Exploring a minibinder for galactoside O-acetyltransferase

The target is a galactoside O-acetyltransferase from Bacillota, and the sequence shown may be just one domain of it. The site is a largely hydrophobic helical stretch, together with the loop and strand residues that follow it.

Target sequence: MNKYIKAVFCVPLAGIKYAILKLENGKRFSAVFPAIASPLTEITVEGKSELHVGKKLKMHNGSKIRVRKGGKVEIGKNFGMSNGCVVTAYEHIKIGDNVMLGPNVLIYDQDHDYRAEGGVAAMKFKTAPVVIGNNVWIGANTLILRGTTIGGNSVVGGGTVIKGEYPPNSVIIQKRTTEVIKQHDGANQSIT

Starting binder, 64 residues: RRYSRENYRDGFDFLVEYFSAVGMMSKEKREEMERAGDEMIELAARNPNGLRVFLALFFRKLAQ

Computed backbone of the complex, before any changes:
């Protein structure tokens, strides 16, 4: 889509979408300006759910905040979601001030209850709250699982699958090893 | 769906802030919108098709 066509149509349409969110949810949805949300972002507040966001929210393209029926998301000031980040809540996700998410960070407070009658198709969920303190940086491609608490002033290395309680001032990584198991003898190609 | 006066007030304030932030509402226009806001909200709240009424009035005033 041409930049000029996008500006003329996408900006007013996004405004209408956000206004409808406010009209539908009243005090259950709050946001403080200034706030920057790229046109290709999603904010969904379903049913009796709540979403509250402090000032200086920044959402890059592909990022999504989804608050499912009965869920609550509270976010402090200066929260940044890089491209492709997803925050989905069925119970409670609380994020403090000055939290930055690297690209493709996923935060979930739920899992399918695969032991429920009917298995995953039953759409039953186990939930546990997620709490992220102030001044936390979460590296790209990190998955934060239900029940996780990350204390303030912490750094989570990229590519981490994290669950559990972590104290303030933590540097959290998951070590991994990469090996070459073979070099194939494929097509005769120039390598230079 | 039927929204309350409070919901329309919240929606109005949100739209004013949004269009101000994207540079589509001068300080003078913002004041003009605020002066017209109570009437827009009242008309919308009384109407079963209030959302359509509200959006039409808001964007008409914004464009003037």
């Amino acid at each position: 889509m041409n930049k000029y066509i996008k500006a003329v149509f996408c900006v007013p349409l996004a405004g209408i979408k956000y206004a409808i969110l406010k009209l539908e949810n009243g005090k259950r949805f709050s946001a403080v300006f200034p706030a920057i949300a790229s046109p290709l972002t999603e904010i969904t507040v379903e049913g009796k759910s709540e979403l509250h966001v402090g000032k200086k929210l920044k959402m890059h393209n592909g990022s999504k905040i989804r608050v499912r029926k009965g869920g609550k998301v509270e976010i402090g000031k200066n929260f940044g979601m890089s491209n492709g980040c997803v925050v989905t809540a069925y119970e409670h996700i609380k994020i403090g001030d000055n939290v930055m998410l690297g690209p493709n960070v996923l935060i979930y407070d739920q899992d399918h209850d695969y032991r429920a009658e009917g298995g995953v198709a039953a759409m039953k969920f186990k939930t546990a709250p997620v709490v992220i303190g102030n001044n936390v940086w979460i590296g790209a491609n990190t998955l934060i699982l239900r029940g996780t608490t990350i204390g303030g002033n912490s750094v989570v290395g990229g590519g981490t699958v994290i669950k559990g309680e972590y104290p303030p001032n933590s540097v959290i990584i998951q070590k991994r090893t990469t090996e070459v198991i073979k070099q194939h003898d494929g097509a005769n190609q120039s390598i230079t | 769906r039927r929204y309350s006066r409070e919901n329309y007030r919240d929606g109005f304030d949100f739209l004013v802030e949004y269009f101000s932030a994207v540079g589509m509402m001068s300080k003078e226009k913002r004041e003009e919108m605020e002066r017209a806001g109570d009437e827009m909200i009242e008309l919308a709240a009384r109407n079963p098709n209030g959302l359509r009424v509200f959006l039409a009035l808001f964007f008409r005033k914004l464009a003037q």

All structures and outcomes here are computed predictions, plausible but not checked by experiment. Each mutant is made from, and compared with, the best design so far, called the current lead.

Q: What do L51M and L55W, both in the binder's third helix, do to the starting design?

A: Predicted binding stays about the same, so neither edit is kept. Binder Leu51 only grazes target Ile20 and Leu23, and Leu55 grazes target Ile16. Met51 settles against Leu23, Trp55 covers Ile16 and Ile20, and binder Tyr3 gains a hydrogen bond to target Glu24. The contacts do not explain why this fuller packing brings no benefit.

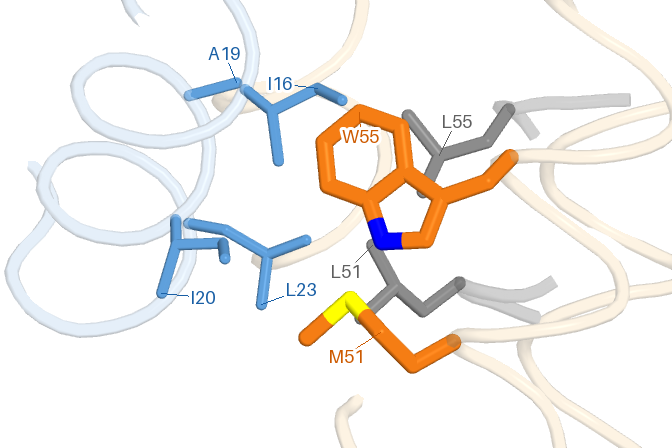
L51M and L55W, with old side chains in gray, new ones in orange, and target Ile16, Ala19, Ile20 and Leu23 in blue. In every panel, a dashed line is a polar contact in that particular model; the text follows the consensus of the predictions, so the two can differ.

Q: What follows from E17Q, in the binder's first helix?

A: It is predicted to leave binding essentially unchanged, and is set aside. Glutamine lies against target Phe33 as glutamate does, while binder Leu51 gains contact with target Ile20. The two side chains have similar shapes, so the charge at this position seems to matter little.

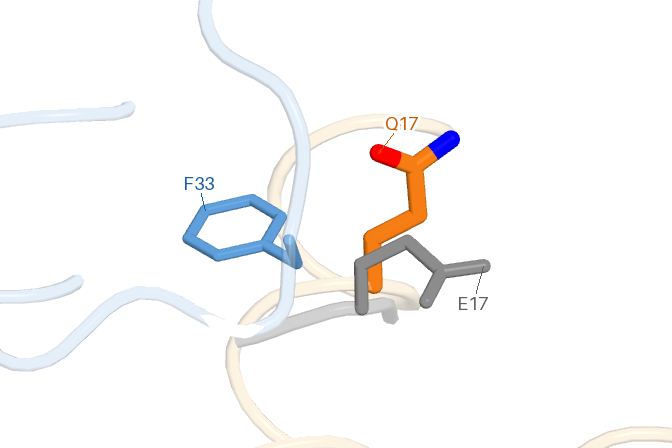
E17Q beside target Phe33.

Q: How does the mutant with L15M in the first helix and F54L in the third fare?

A: The pair is predicted to boost binding, and this mutant becomes the current lead. Binder Leu15 touches target Gly15 and Ala19, whereas the more flexible Met15 keeps only Ala19. Binder Phe54 has no lasting target contact, and Leu54 just brushes target Leu23. Elsewhere, binder Tyr3 hydrogen-bonds to target Glu24, Leu51 meets target Ile20, and Glu17 leaves target Phe33. The helices may sit more comfortably on the site, though neither edit can be credited alone.

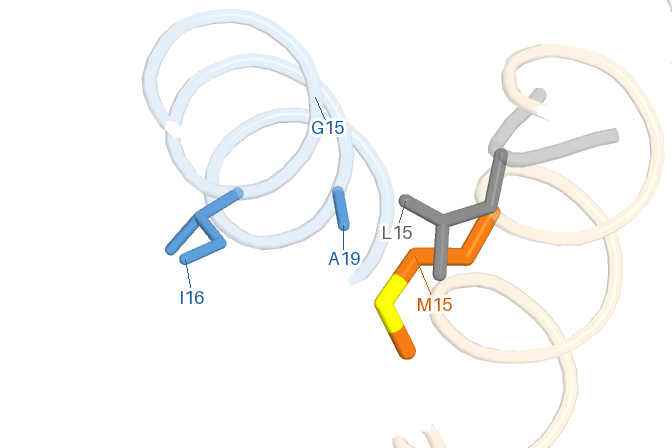
L15M with target Gly15, Ile16 and Ala19.

Q: What happens with N7R and F19I, both in the first helix?

A: They are predicted to diminish binding sharply, and are dropped. Binder Asn7 rests on target Leu23 and hydrogen-bonds to its backbone. Arg7 still touches Leu23 and reaches target Gly26, but bonds to the backbone of Glu24 instead, and binder Tyr3 loses its own bond to that residue. Ile19 gives up the contact that the binder's Phe19 ring makes with target Pro12. Either edit could be responsible.

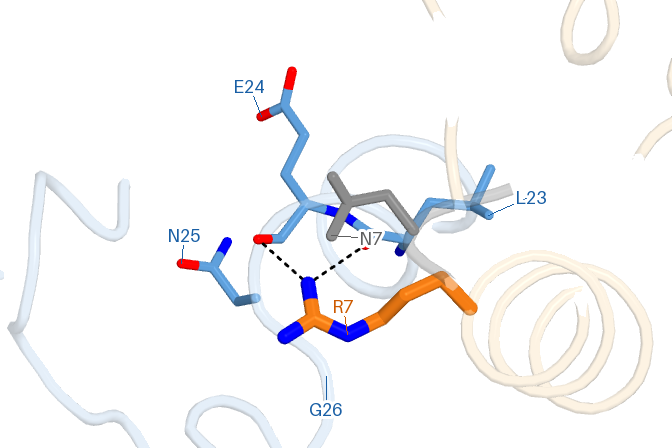
N7R with target Leu23, Glu24, Asn25 and Gly26.

Q: What about N7W together with M24N, which sits in a binder loop?

A: Predicted binding is greatly diminished, and the current lead stands. The edits replace Asn7, with its bond to the backbone of target Leu23, and Met24, which leans on target Pro12. The mutant cannot be placed reliably on the target, so its contacts are unknown. A bulky ring at the first position or a short polar group at the second might fit poorly.

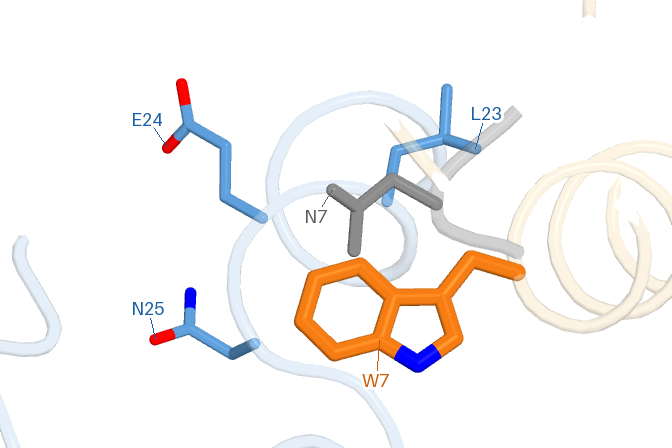
N7W near target Leu23, Glu24 and Asn25.

Q: What is the effect of F14G, midway along the first helix?

A: This edit is predicted to diminish binding, so Phe14 stays. Its ring nestles among target Tyr18, Ala19, Lys22, Phe29 and Phe33, while glycine only skims Tyr18 and Lys22. Leaving this aromatic patch uncovered probably explains the loss, and glycine may also loosen the helix.

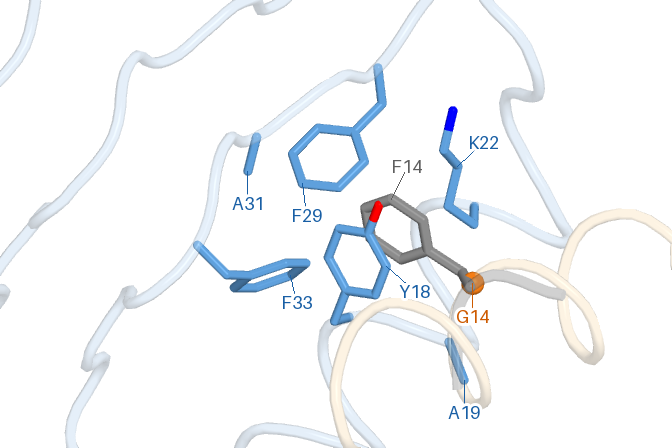
F14G among target Tyr18, Ala19, Lys22, Phe29, Ala31 and Phe33.

Q: How do the first-helix edits D10E and F19Q turn out?

A: Together they are predicted to diminish binding severely, and neither is kept. In the current lead, binder Asp10 lies against target Lys22 and Phe19 against target Pro12, but the mutant yields no trustworthy arrangement. Aromatic rings stack well on proline, so polar glutamine may be a poor substitute. This fits the earlier F19I mutant, although both carry a second edit.

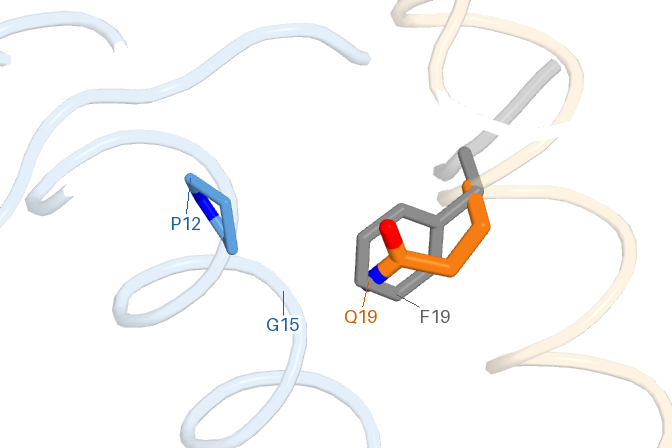
F19Q with target Pro12 and Gly15.

Q: What comes of D10N combined with A63R, near the end of the third helix?

A: A boost in binding is predicted, and both edits join the current lead. Asn10 touches target Lys22 just as Asp10 does, and neither alanine nor arginine at binder position 63 holds a target contact. The contacts therefore leave the gain unexplained. Both edits make the binder's net charge more positive, but their effects cannot be separated.

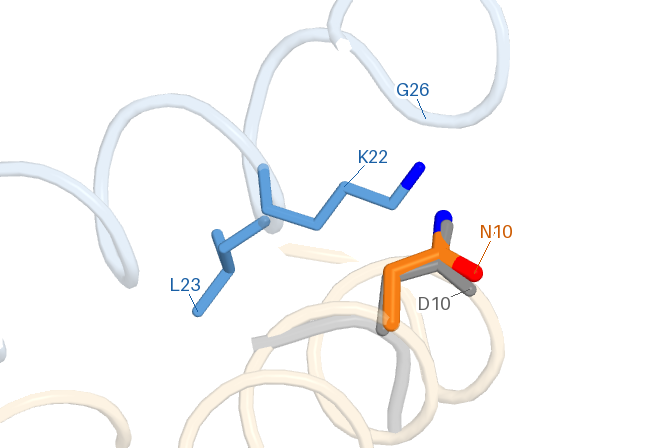
D10N with target Lys22, Leu23 and Gly26.

Q: What does A21I, late in the first helix, do?

A: It is predicted to diminish binding, and Ala21 remains. Alanine lightly touches target Phe33, whereas isoleucine presses against it, as binder Glu17 now does too. Meanwhile, binder Tyr18 loses contact with the target's own Tyr18. The branched side chain may nudge the helix out of a better position.

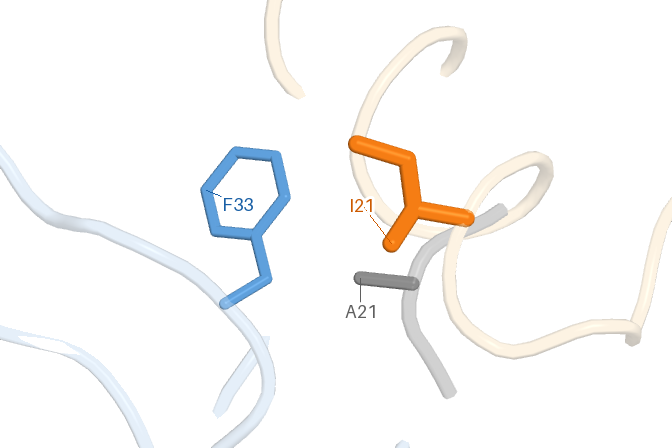
A21I beside target Phe33.

Q: How does the binder respond to Y3L in its opening loop and E17I in the first helix?

A: Binding is predicted to diminish steeply, so both edits are discarded. Binder Tyr3 contacts target Leu23 and Glu24 and hydrogen-bonds to the latter. Leucine, lacking a hydroxyl, retains only Leu23. Ile17 gains target Phe33, while the contact between binder Tyr18 and target Tyr18 disappears, as it does with A21I. The lost hydrogen bond and the altered packing could both contribute.

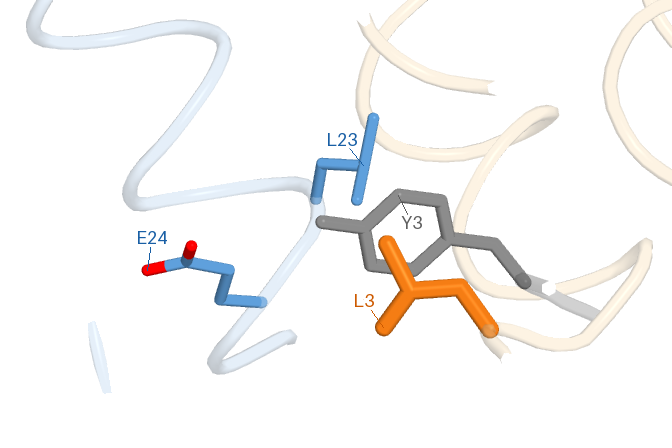
Y3L with target Leu23 and Glu24.

Q: What results from N7Q, early in the first helix?

A: The edit is predicted to boost binding and is carried into the current lead. Gln7 stays against target Leu23 but lacks the backbone hydrogen bond of Asn7. Along the helix, binder Phe14 gains target Ala31, Glu17 gains target Phe33, and Tyr18 gains target Ala14, although Met24 leaves target Pro12. Glutamine generally suits helices better than asparagine, and a better-seated helix may outweigh the lost bond.

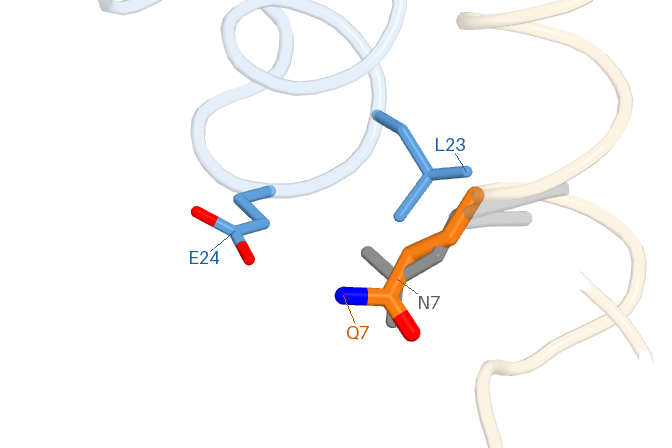
N7Q with target Leu23 and Glu24.

Q: What does Q7M do at the same position?

A: Methionine is predicted to diminish binding, so Gln7 stays. Met7 touches target Glu24 as well as Leu23, yet the contacts just gained by binder Phe14, Glu17 and Tyr18 all vanish. Methionine is similar in length and also favors helices, which suggests that glutamine's polar amide matters too.

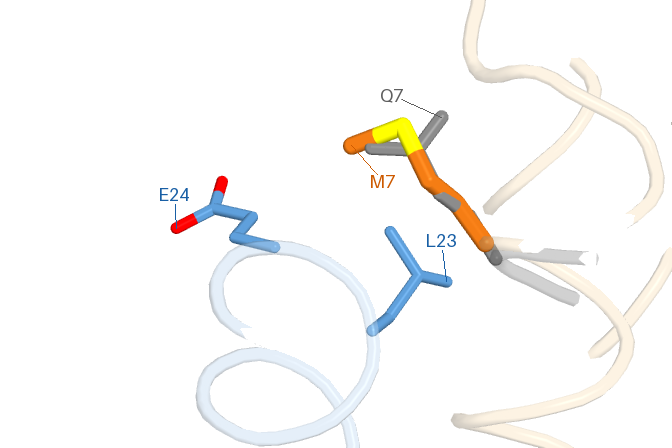
Q7M with target Leu23 and Glu24.

Q: What is the outcome of N10H in the first helix with L51W in the third?

A: Predicted binding is strongly diminished, and the current lead is retained. His10 keeps the contact of Asn10 with target Lys22 and adds Gly26. Trp51 keeps that of Leu51 with target Ile20 and adds Ile16. However, binder Phe14, Tyr18 and Phe19 lose target Ala31, Ala14 and Gly15, respectively. One or both larger rings may prop the first helix away from the site.

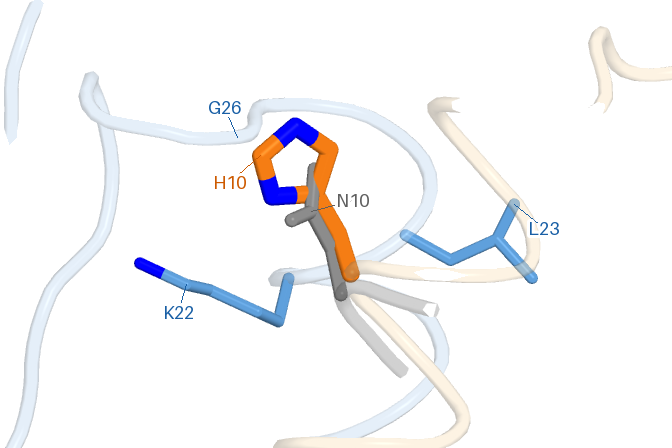
N10H with target Lys22, Leu23 and Gly26.

Q: How do Y8G in the first helix and L55R in the third play out?

A: They are predicted to diminish binding by a wide margin, and are dropped. Before the edits, binder Tyr8 rests on target Leu23 and Leu55 on target Ile16. Afterwards, the binder's placement is too uncertain to read contacts from. Removing a ring and putting a charge beside a hydrophobic surface are both plausible causes.

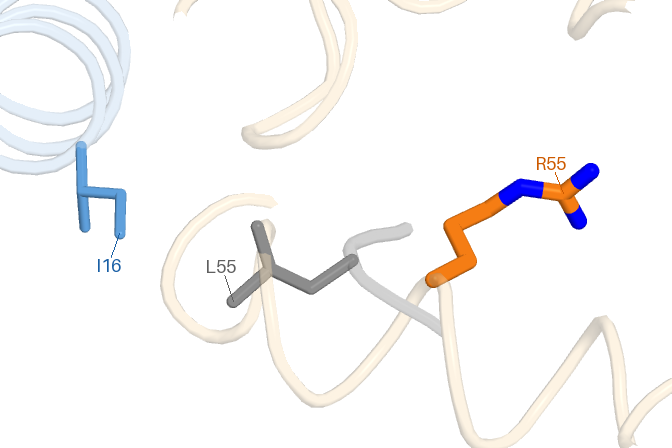
L55R beside target Ile16.

Q: What happens when the loop edit Y3N is paired with N10E?

A: This mutant is predicted to have much diminished binding, and is not kept. It replaces binder Tyr3, which touches target Leu23 and bonds to Glu24, and Asn10, which touches target Lys22. No dependable complex emerges. Asparagine may be too short to stand in for tyrosine. Glu10 also appears in the earlier F19Q mutant, so an acid near Lys22 is no guarantee of a benefit, though it is never tested alone.

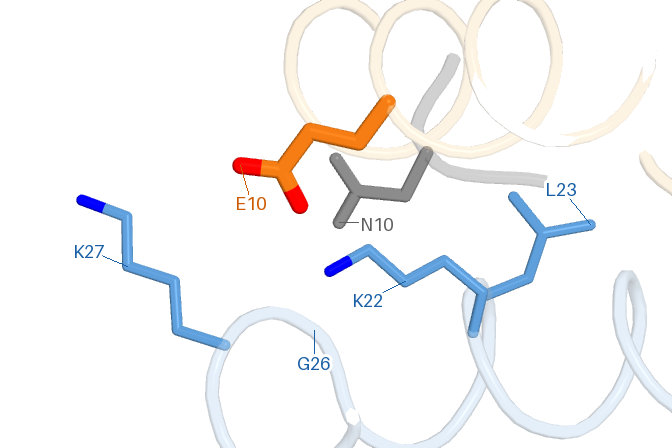
N10E with target Lys22, Leu23, Gly26 and Lys27.

Q: What is the effect of G11Y in the first helix?

A: Tyrosine is predicted to diminish binding greatly, so Gly11 stays. Glycine makes only glancing contact with target Ala19 and Leu23. Tyr11 lies against both and against Ile20, and binder Met15 gains target Ile16. However, binder Tyr3 loses its packing and hydrogen bond with target Glu24, and Phe19 loses target Gly15. Glycine probably allows a close approach that a large ring obstructs.

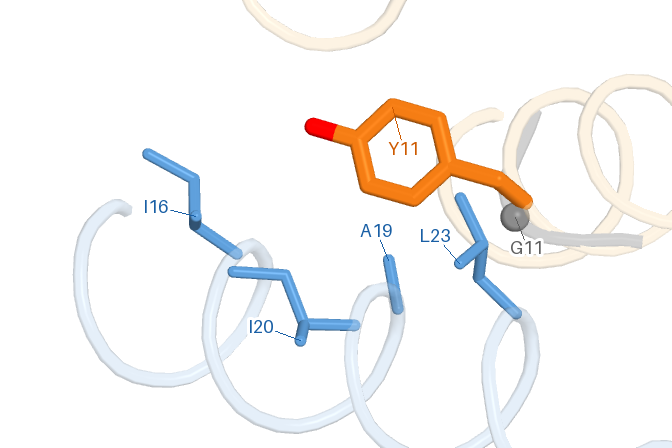
G11Y with target Ile16, Ala19, Ile20 and Leu23.

The best design overall carries N7Q, D10N, L15M, F54L and A63R. Together these edits are predicted to boost binding greatly over the start, and the interface is modelled with confidence.

Final sequence: RRYSREQYRNGFDFMVEYFSAVGMMSKEKREEMERAGDEMIELAARNPNGLRVLLALFFRKLRQ

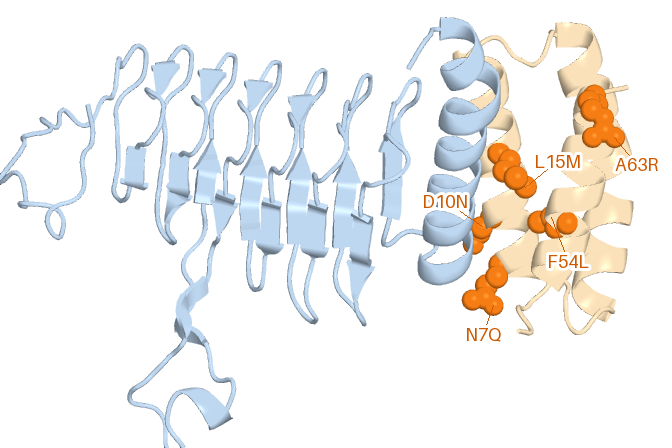
The whole final complex, with the target in pale blue, the binder in pale orange, and side chains that differ from the start as orange spheres.

For this target, the predictions favor a binder whose first helix lays aromatic side chains along the site. Binder Phe14 fills the patch formed by target Tyr18, Lys22, Phe29, Ala31 and Phe33. Binder Tyr18, never itself edited, hydrogen-bonds to the backbone of target Val11 and packs broadly nearby, while Phe19 covers target Pro12 and Gly15. At the other end, binder Tyr3 and Tyr8 meet target Leu23, with Tyr3 also bonding to Glu24. The support for keeping Tyr3, Tyr8 and Phe19 comes from paired edits, so it is less certain.

Around these rings, the predictions favor neutral amides, with binder Gln7 against target Leu23 and, more tentatively, Asn10 against target Lys22. The binder's hydrophobic Met15, Val22, Leu51, Leu55 and Phe59 cover the target's helical surface, while positions 11 and 21 do better with small side chains than with the larger ones tried. The predictions argue against adding bulk at those two positions or stripping the ring from position 14, and less firmly against placing polar or charged groups opposite target Pro12 and Ile16. Extra local contact tends to be a poor trade when it disturbs the packing of the binder's aromatic residues.